Client: What surface does this nanobody cover on its target?

Consultant: A mostly helical face of a winged helix-turn-helix domain-containing protein from Candidatus Omnitrophota, where glycines lie among aromatic and aliphatic side chains, with charged residues alongside. Every structure and binding effect we discuss is a computed prediction, and none is an experimental measurement.

Client: The target sequence, possibly one domain of the protein, is: MITEIGFVAGDIWRILDEKGSMKLSKVIKQVSHPEDLTLMAVGWLCREGHVTIVEKAHDRILELRKRNV

The starting nanobody is: QVKLQESGGGLVQPGESLTLSCAVSVRIDRFNSLGWYRQAPGKQREMVASIFFGTMIVYLDSVKGRFTVSRDNTKNTVKLQMNSLKPEDTAIYYCNANPYVNHERYNYWGQGTQVTVSS

In silico complex, binder last:
């Protein structure tokens, strides 16, 4: 479970890095993982400070908190 | 180019310990996955221990409690402390780094270091 969440988090991070900000609903559709694992991975990425959720009306928008490396 | 160089492998008796070290030629904080895989003859390469996003540490079930993975961002090194070694741990151990955690084409691999635990 935790290992799978880590790999799913990696896929979410990669898609956001490549495509910029995205609706949560589109992220769920684009990753090839179960929705529950995807939501858990989004939650973990947000808790750790890697992803920000911006709420605009009825949309949740995901974007990376860029690290300076 | 990114280069990973393992060291610390060798021949040991069951129950003994080894520390593997991986020197990375660039800052390791650029990788969202750092860790160790191993491959025994005739088997597929398997993840042994990984650090995801600098904070999530995962282990192969058979090594939990015996192996500890760590990193040193100042020295750009990744280490694997292997305690209570068993013959089943015999394999080539590979250092691994990936900027995205997942997706095989983004993996960087070292050349490998042999660990042999006599039976």
């Amino acid at each position: 479970m935790i290992t799978e969440i880590g790999f799913v988090a990696g896929d979410i991070w990669r898609i956001l890095d490549e495509k910029g900000s995205m609706k949560l609903s589109k992220v769920i559709k684009q990753v090839s993982h179960p929705e529950d694992l995807t939501l858990m991975a989004v939650g973990w990425l947000c808790r750790e400070g890697h992803v920000t959720i911006v709420e605009k009306a009825h949309d949740r928008i995901l974007e990376l908190r860029k690290r300076n490396v | 180019q990114v280069k990973l160089q393992e060291s610390g492998g060798g021949l040991v008796q069951p129950g003994e310990s080894l520390t593997l070290s991986c020197a990375v030629s660039v800052r390791i904080d650029r990788f969202n996955s750092l860790g160790w895989y191993r491959q025994a003859p005739g088997k597929q390469r398997e993840m042994v221990a990984s650090i995801f996003f600098g904070t999530m540490i995962v282990y192969l079930d058979s090594v939990k409690g015996r192996f500890t993975v760590s990193r040193d961002n100042t020295k750009n090194t990744v280490k694997l402390q292997m305690n209570s070694l068993k013959p089943e741990d015999t394999a080539i151990y590979y250092c691994n780094a990936n900027p995205y955690v997942n997706h095989e084409r983004y993996n960087y691999w070292g050349q490998g270091t042999q660990v042999t635990v006599s039976s």

Numbering is sequential along each chain, with no antibody scheme. Each variant is made from, and compared with, the best design so far, the baseline. What does T55L do in the binder's CDR2?

Consultant: Thr55 hydrogen-bonds to the target's Glu48. With leucine, the model rates the nanobody far less likely to bind and cannot place it reliably. Leucine is bulkier and has no hydroxyl, so the lost hydrogen bond is a plausible cause.

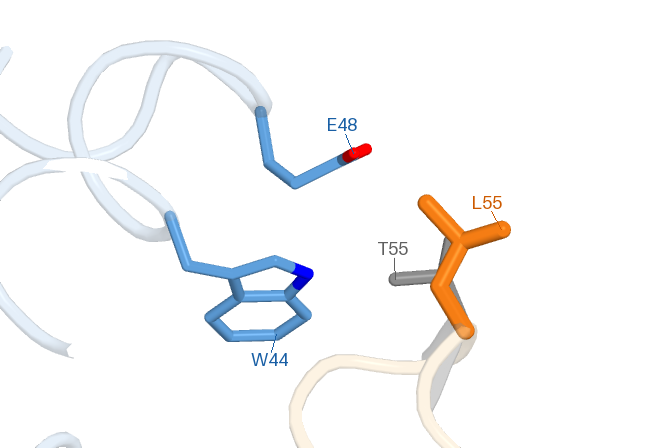
T55L beside target Trp44 and Glu48, with the old side chain gray, the new one orange and target residues blue. Dashes in these pictures mark polar contacts in a single prediction; the text counts only contacts that most of the models share.

Client: What about R30K, in CDR1?

Consultant: Arg30 has no lasting contact with the target. The variant is about as likely to bind as the baseline, by the model, so the mutation is not carried forward. Lys30 also stays uninvolved, although binder Val58 gains a contact with target Thr3. Exchanging one positive side chain for another probably matters little here.

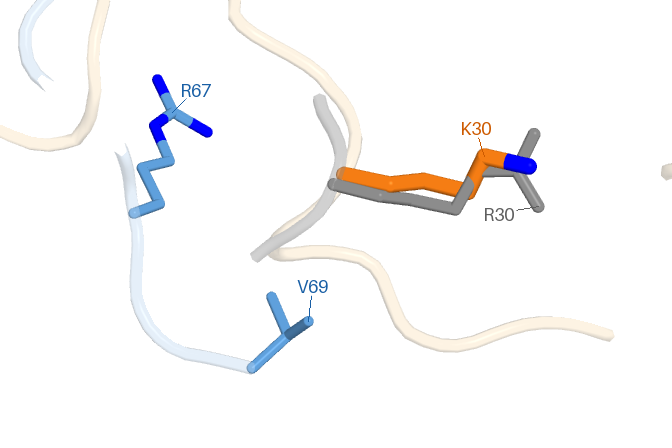
R30K with target Arg67 and Val69.

Client: And N32Q, in the same loop?

Consultant: Asn32 only grazes the target's Trp13. Predicted binding becomes far less likely, and no dependable complex emerges. Glutamine keeps the amide but holds it one carbon farther out, so reach or loop shape may matter; that faint contact alone does not explain the loss.

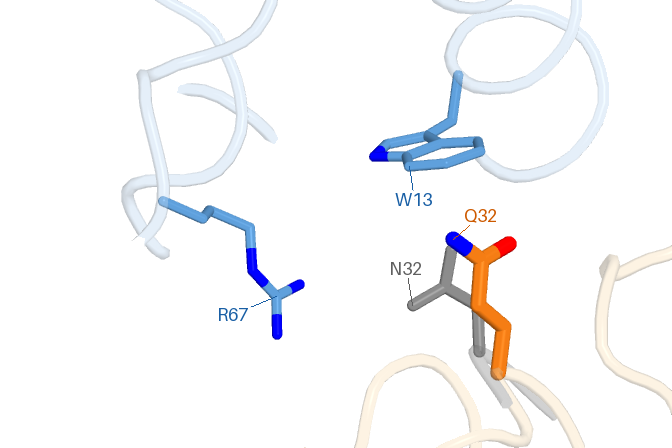
N32Q with target Trp13 and Arg67.

Client: How does M56H fare in CDR2?

Consultant: Met56 lies against the target's Ile2, Gly6 and Trp44. By the model, the histidine variant is far less likely to bind. Its position on the target is uncertain, but a rigid, polar ring seems a poor substitute for a flexible chain on this greasy patch.

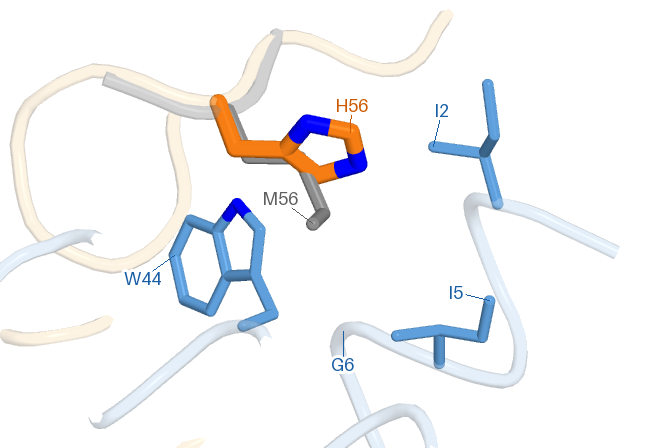
M56H overlaid on the baseline pose, with target Ile2, Ile5, Gly6 and Trp44.

Client: What happens with V101F, in CDR3?

Consultant: Val101 rests on the target's Phe7 and Gly10. Phenylalanine makes binding far less likely in the prediction, with no trustworthy arrangement of the pair. At a glycine, the binder is already up against the helix backbone, so there is probably no room for a large ring.

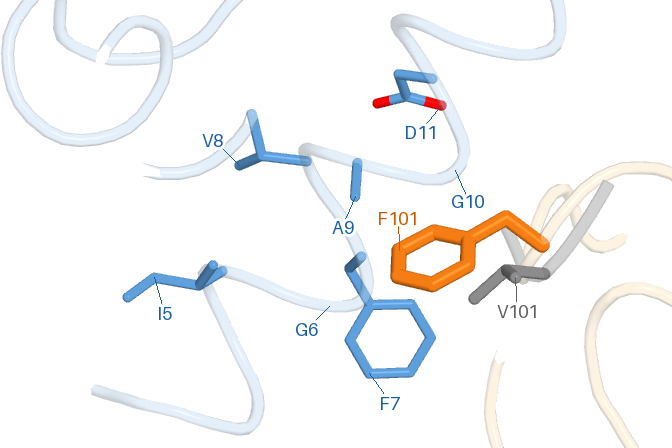
V101F overlaid on the baseline pose, along the target stretch from Ile5 to Asp11.

Client: And M56I?

Consultant: This again replaces the methionine touching target Ile2, Gly6 and Trp44. The model finds the variant less likely to bind, though the drop is smaller than with histidine, and its placement is unresolved. Staying nonpolar may help, but the site seems to prefer methionine's unbranched reach.

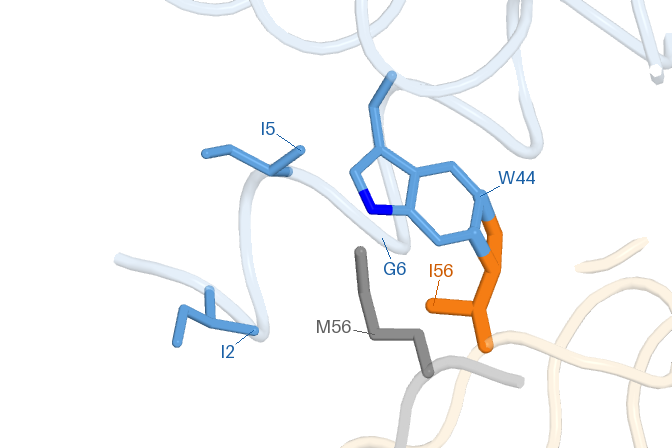
M56I with target Ile2, Ile5, Gly6 and Trp44.

Client: What does F31S do in CDR1?

Consultant: Phe31 makes no consistent contact with the target. Serine leaves the nanobody less likely to bind, by the model, and without a well-defined pose. The contacts do not explain this; perhaps the ring supports the binder's own loop.

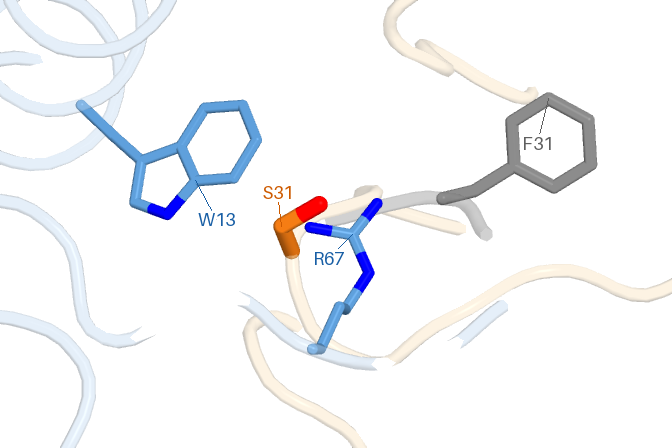
F31S overlaid on the baseline pose, with target Trp13 and Arg67.

Client: How about H103E, in CDR3?

Consultant: His103 leans against the target's Arg14. This variant is more likely to bind, by the model, and becomes the baseline. Glu103 keeps that contact and adds a salt bridge to Arg14. It also sits near the negative target Asp11, while binder Arg105 now comes near the positive Arg14. The salt bridge apparently outweighs both like-charge encounters.

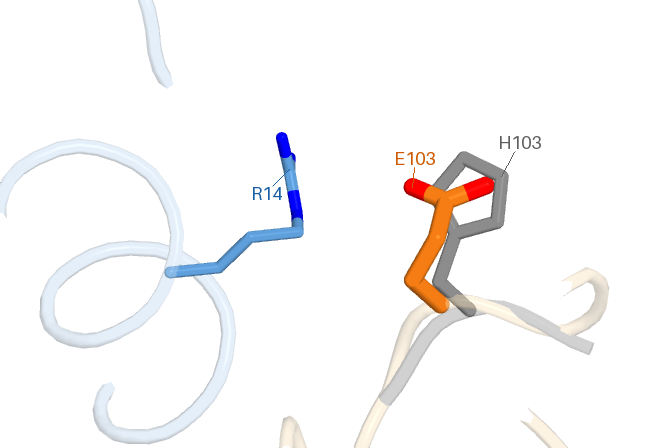
H103E with target Arg14.

Client: With Glu103 in place, what does P99A do?

Consultant: Pro99, in CDR3, just brushes the target's Trp13. The prediction makes the alanine variant far less likely to bind and gives no reliable view of its contacts. Proline restricts the backbone, so it may hold the neighboring CDR3 residues in position while touching little itself.

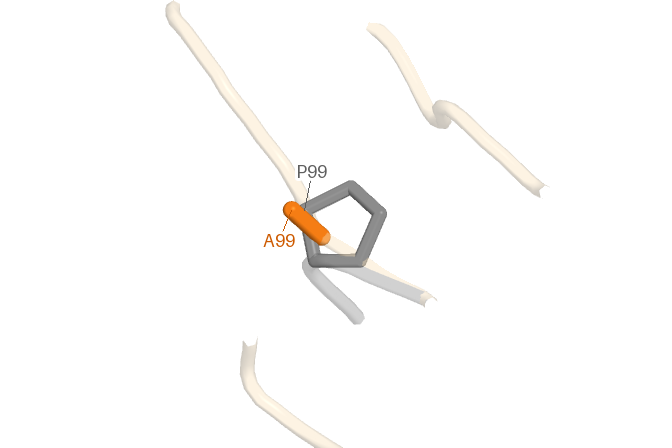
P99A overlaid on the baseline pose, with no target residue near enough to draw.

Client: And next door, Y100E?

Consultant: Tyr100 lies across the target's Trp13, Arg14 and Asp17, and hydrogen-bonds to Asp17. Binding is far less likely with glutamate, according to the model, which cannot settle on a complex. The mutation probably gives up broad ring contact and brings a negative charge toward Asp17. A nearby arginine does not guarantee that an acid will suit.

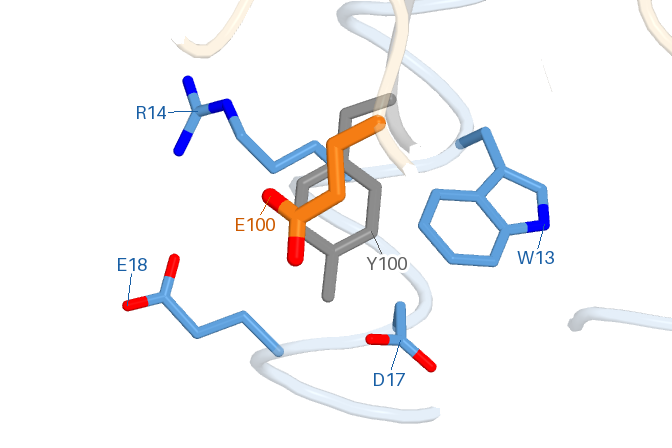
Y100E with target Trp13, Arg14, Asp17 and Glu18.

Client: What about F53H, in CDR2?

Consultant: Phe53 nestles among the target's Ala9, Gly10, Trp13, Trp44, Leu45 and His50. The model judges this variant far less likely to bind, and its docking is uncertain. Histidine is aromatic but smaller and more polar, so it probably fills this largely hydrophobic pocket poorly and costs more to pull out of water.

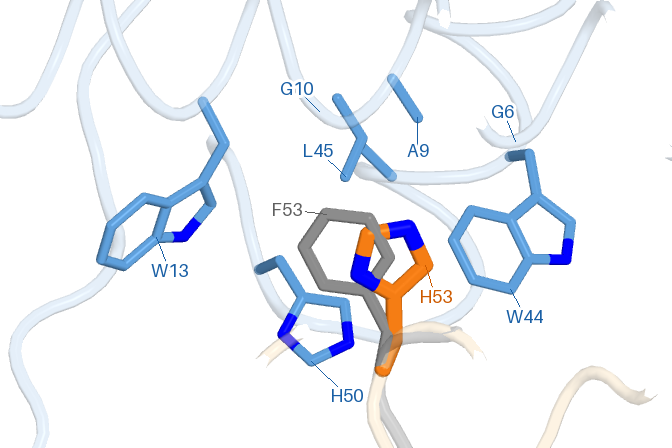
F53H overlaid on the baseline pose, with target residues including Trp13, Trp44, Leu45 and His50.

Client: How does V101A compare with the baseline?

Consultant: Val101 is the residue resting on target Phe7 and Gly10. With alanine the nanobody is far more likely to bind, by the model, so the baseline now carries both H103E and V101A. Ala101 only skims target Gly6, Phe7 and Gly10. Elsewhere, the binder's framework Met47 gains contact with Phe7, and its Met56 loses contact with Gly6. A smaller side chain may let the nanobody settle more comfortably against the helix, which also fits the phenylalanine result at this position.

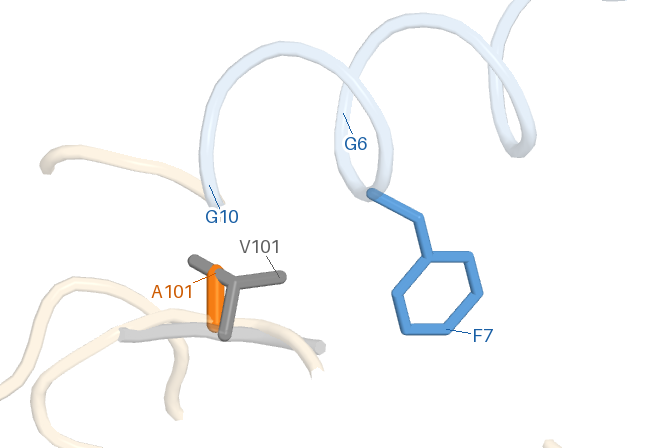
V101A with target Gly6, Phe7 and Gly10.

Client: From that baseline, what does E103Y do?

Consultant: Glu103 forms the salt bridge to target Arg14, close to Asp11. Tyrosine makes the design far less likely to bind in the model. Tyr103 still touches Arg14, but the bridge is gone. Binder Met47 also loses Phe7 and binder Tyr106 loses its packing against Arg14, while Arg105 is no longer near that arginine. Since histidine and tyrosine both touch Arg14 and both trail glutamate, the negative charge is probably what counts.

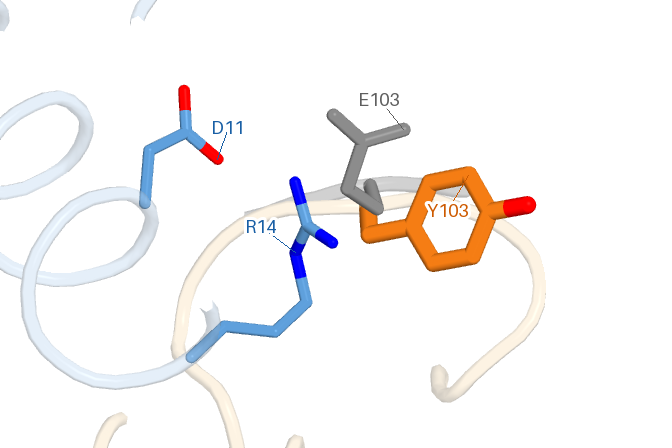
E103Y with target Asp11 and Arg14.

Client: And F52P, in CDR2?

Consultant: Phe52 covers the target's Gly6 and Phe7. The proline variant comes out far less likely to bind, and the model offers no convincing placement. Proline removes a flat ring suited to lying over glycine and may also distort the backbone; this variant cannot separate those effects.

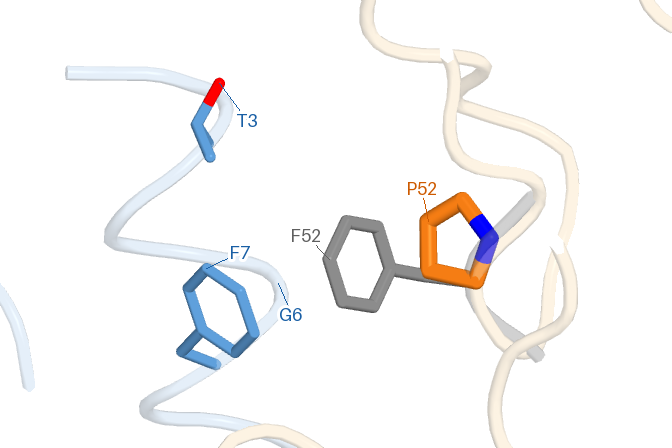
F52P overlaid on the baseline pose, with target Thr3, Gly6 and Phe7.

Client: What is the prediction for F53T?

Consultant: Phe53 occupies the pocket that includes target Trp13, Trp44 and Leu45. Threonine there is predicted to make binding far less likely, and the new contacts cannot be read with confidence. A short side chain with a hydroxyl would presumably leave much of the pocket empty.

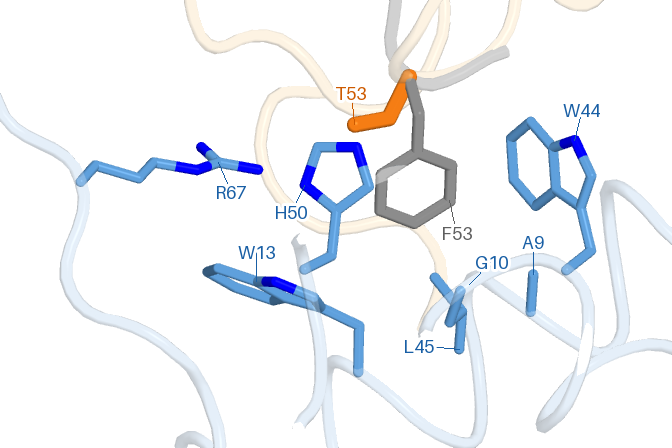
F53T overlaid on the baseline pose, with target residues including Ala9, Trp13, Trp44 and Leu45.

Client: And for F53V?

Consultant: The mutation removes the same ring from between target Ala9, Gly10, Trp13, Trp44, Leu45 and His50. By the model, this variant is also far less likely to bind, with no clear bound arrangement. Valine is nonpolar, so hydrophobicity alone seems insufficient. Together with histidine and threonine, it suggests that the pocket needs both size and a nonpolar surface.

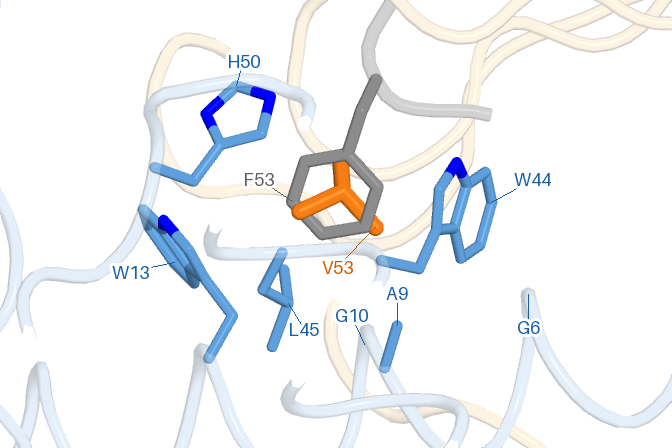
F53V with target residues including Gly10, Trp13, Trp44 and Leu45.

Client: Which design comes out best overall?

Consultant: The one carrying H103E and V101A, which the model places confidently and rates far more likely to bind than the starting nanobody. Its sequence is: QVKLQESGGGLVQPGESLTLSCAVSVRIDRFNSLGWYRQAPGKQREMVASIFFGTMIVYLDSVKGRFTVSRDNTKNTVKLQMNSLKPEDTAIYYCNANPYANEERYNYWGQGTQVTVSS

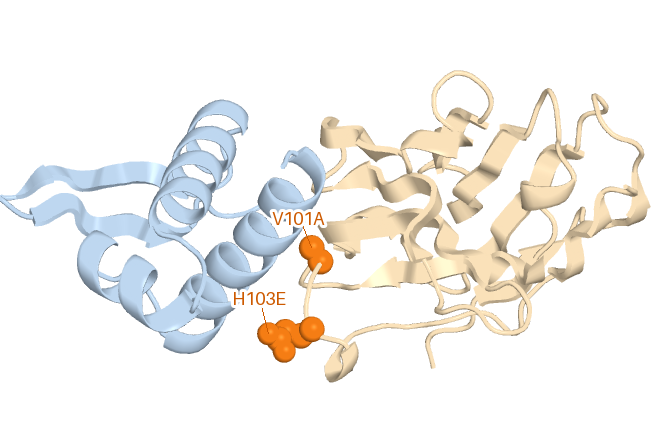
The whole final complex, with the target pale blue, the binder pale orange and the side chains changed by H103E and V101A as orange spheres.

Client: So what does this target want from a binder?

Consultant: The predictions favor a hydrophobic center built on CDR2. Binder Phe53 fills the pocket around target Trp13, Trp44 and Leu45, Phe52 covers Gly6 and Phe7, and a flexible Met56 reaches Ile2 and Trp44. Binder Met47 and Val58 extend that surface toward target Thr3. At binder position 101, facing the helix's glycines, they favor a side chain as small as alanine.

Around that center, they favor matched polar partners, notably an acid at binder position 103 for target Arg14. The modelled hydrogen bonds run from binder to target: Thr55 to Glu48, Tyr100 to Asp17, Asn102 to Asp11, Tyr106 to Glu18 and Asn32 to Arg67. Asn102 and Tyr106 are never varied, so their importance rests on contacts alone.

The predictions argue against bulk at 101, smaller or more polar residues at 53, proline at 52, leucine at 55, histidine or isoleucine at 56, and glutamate at 100. They also favor keeping Phe31, Asn32 and Pro99, which touch the target little or not at all but may shape the binding loops.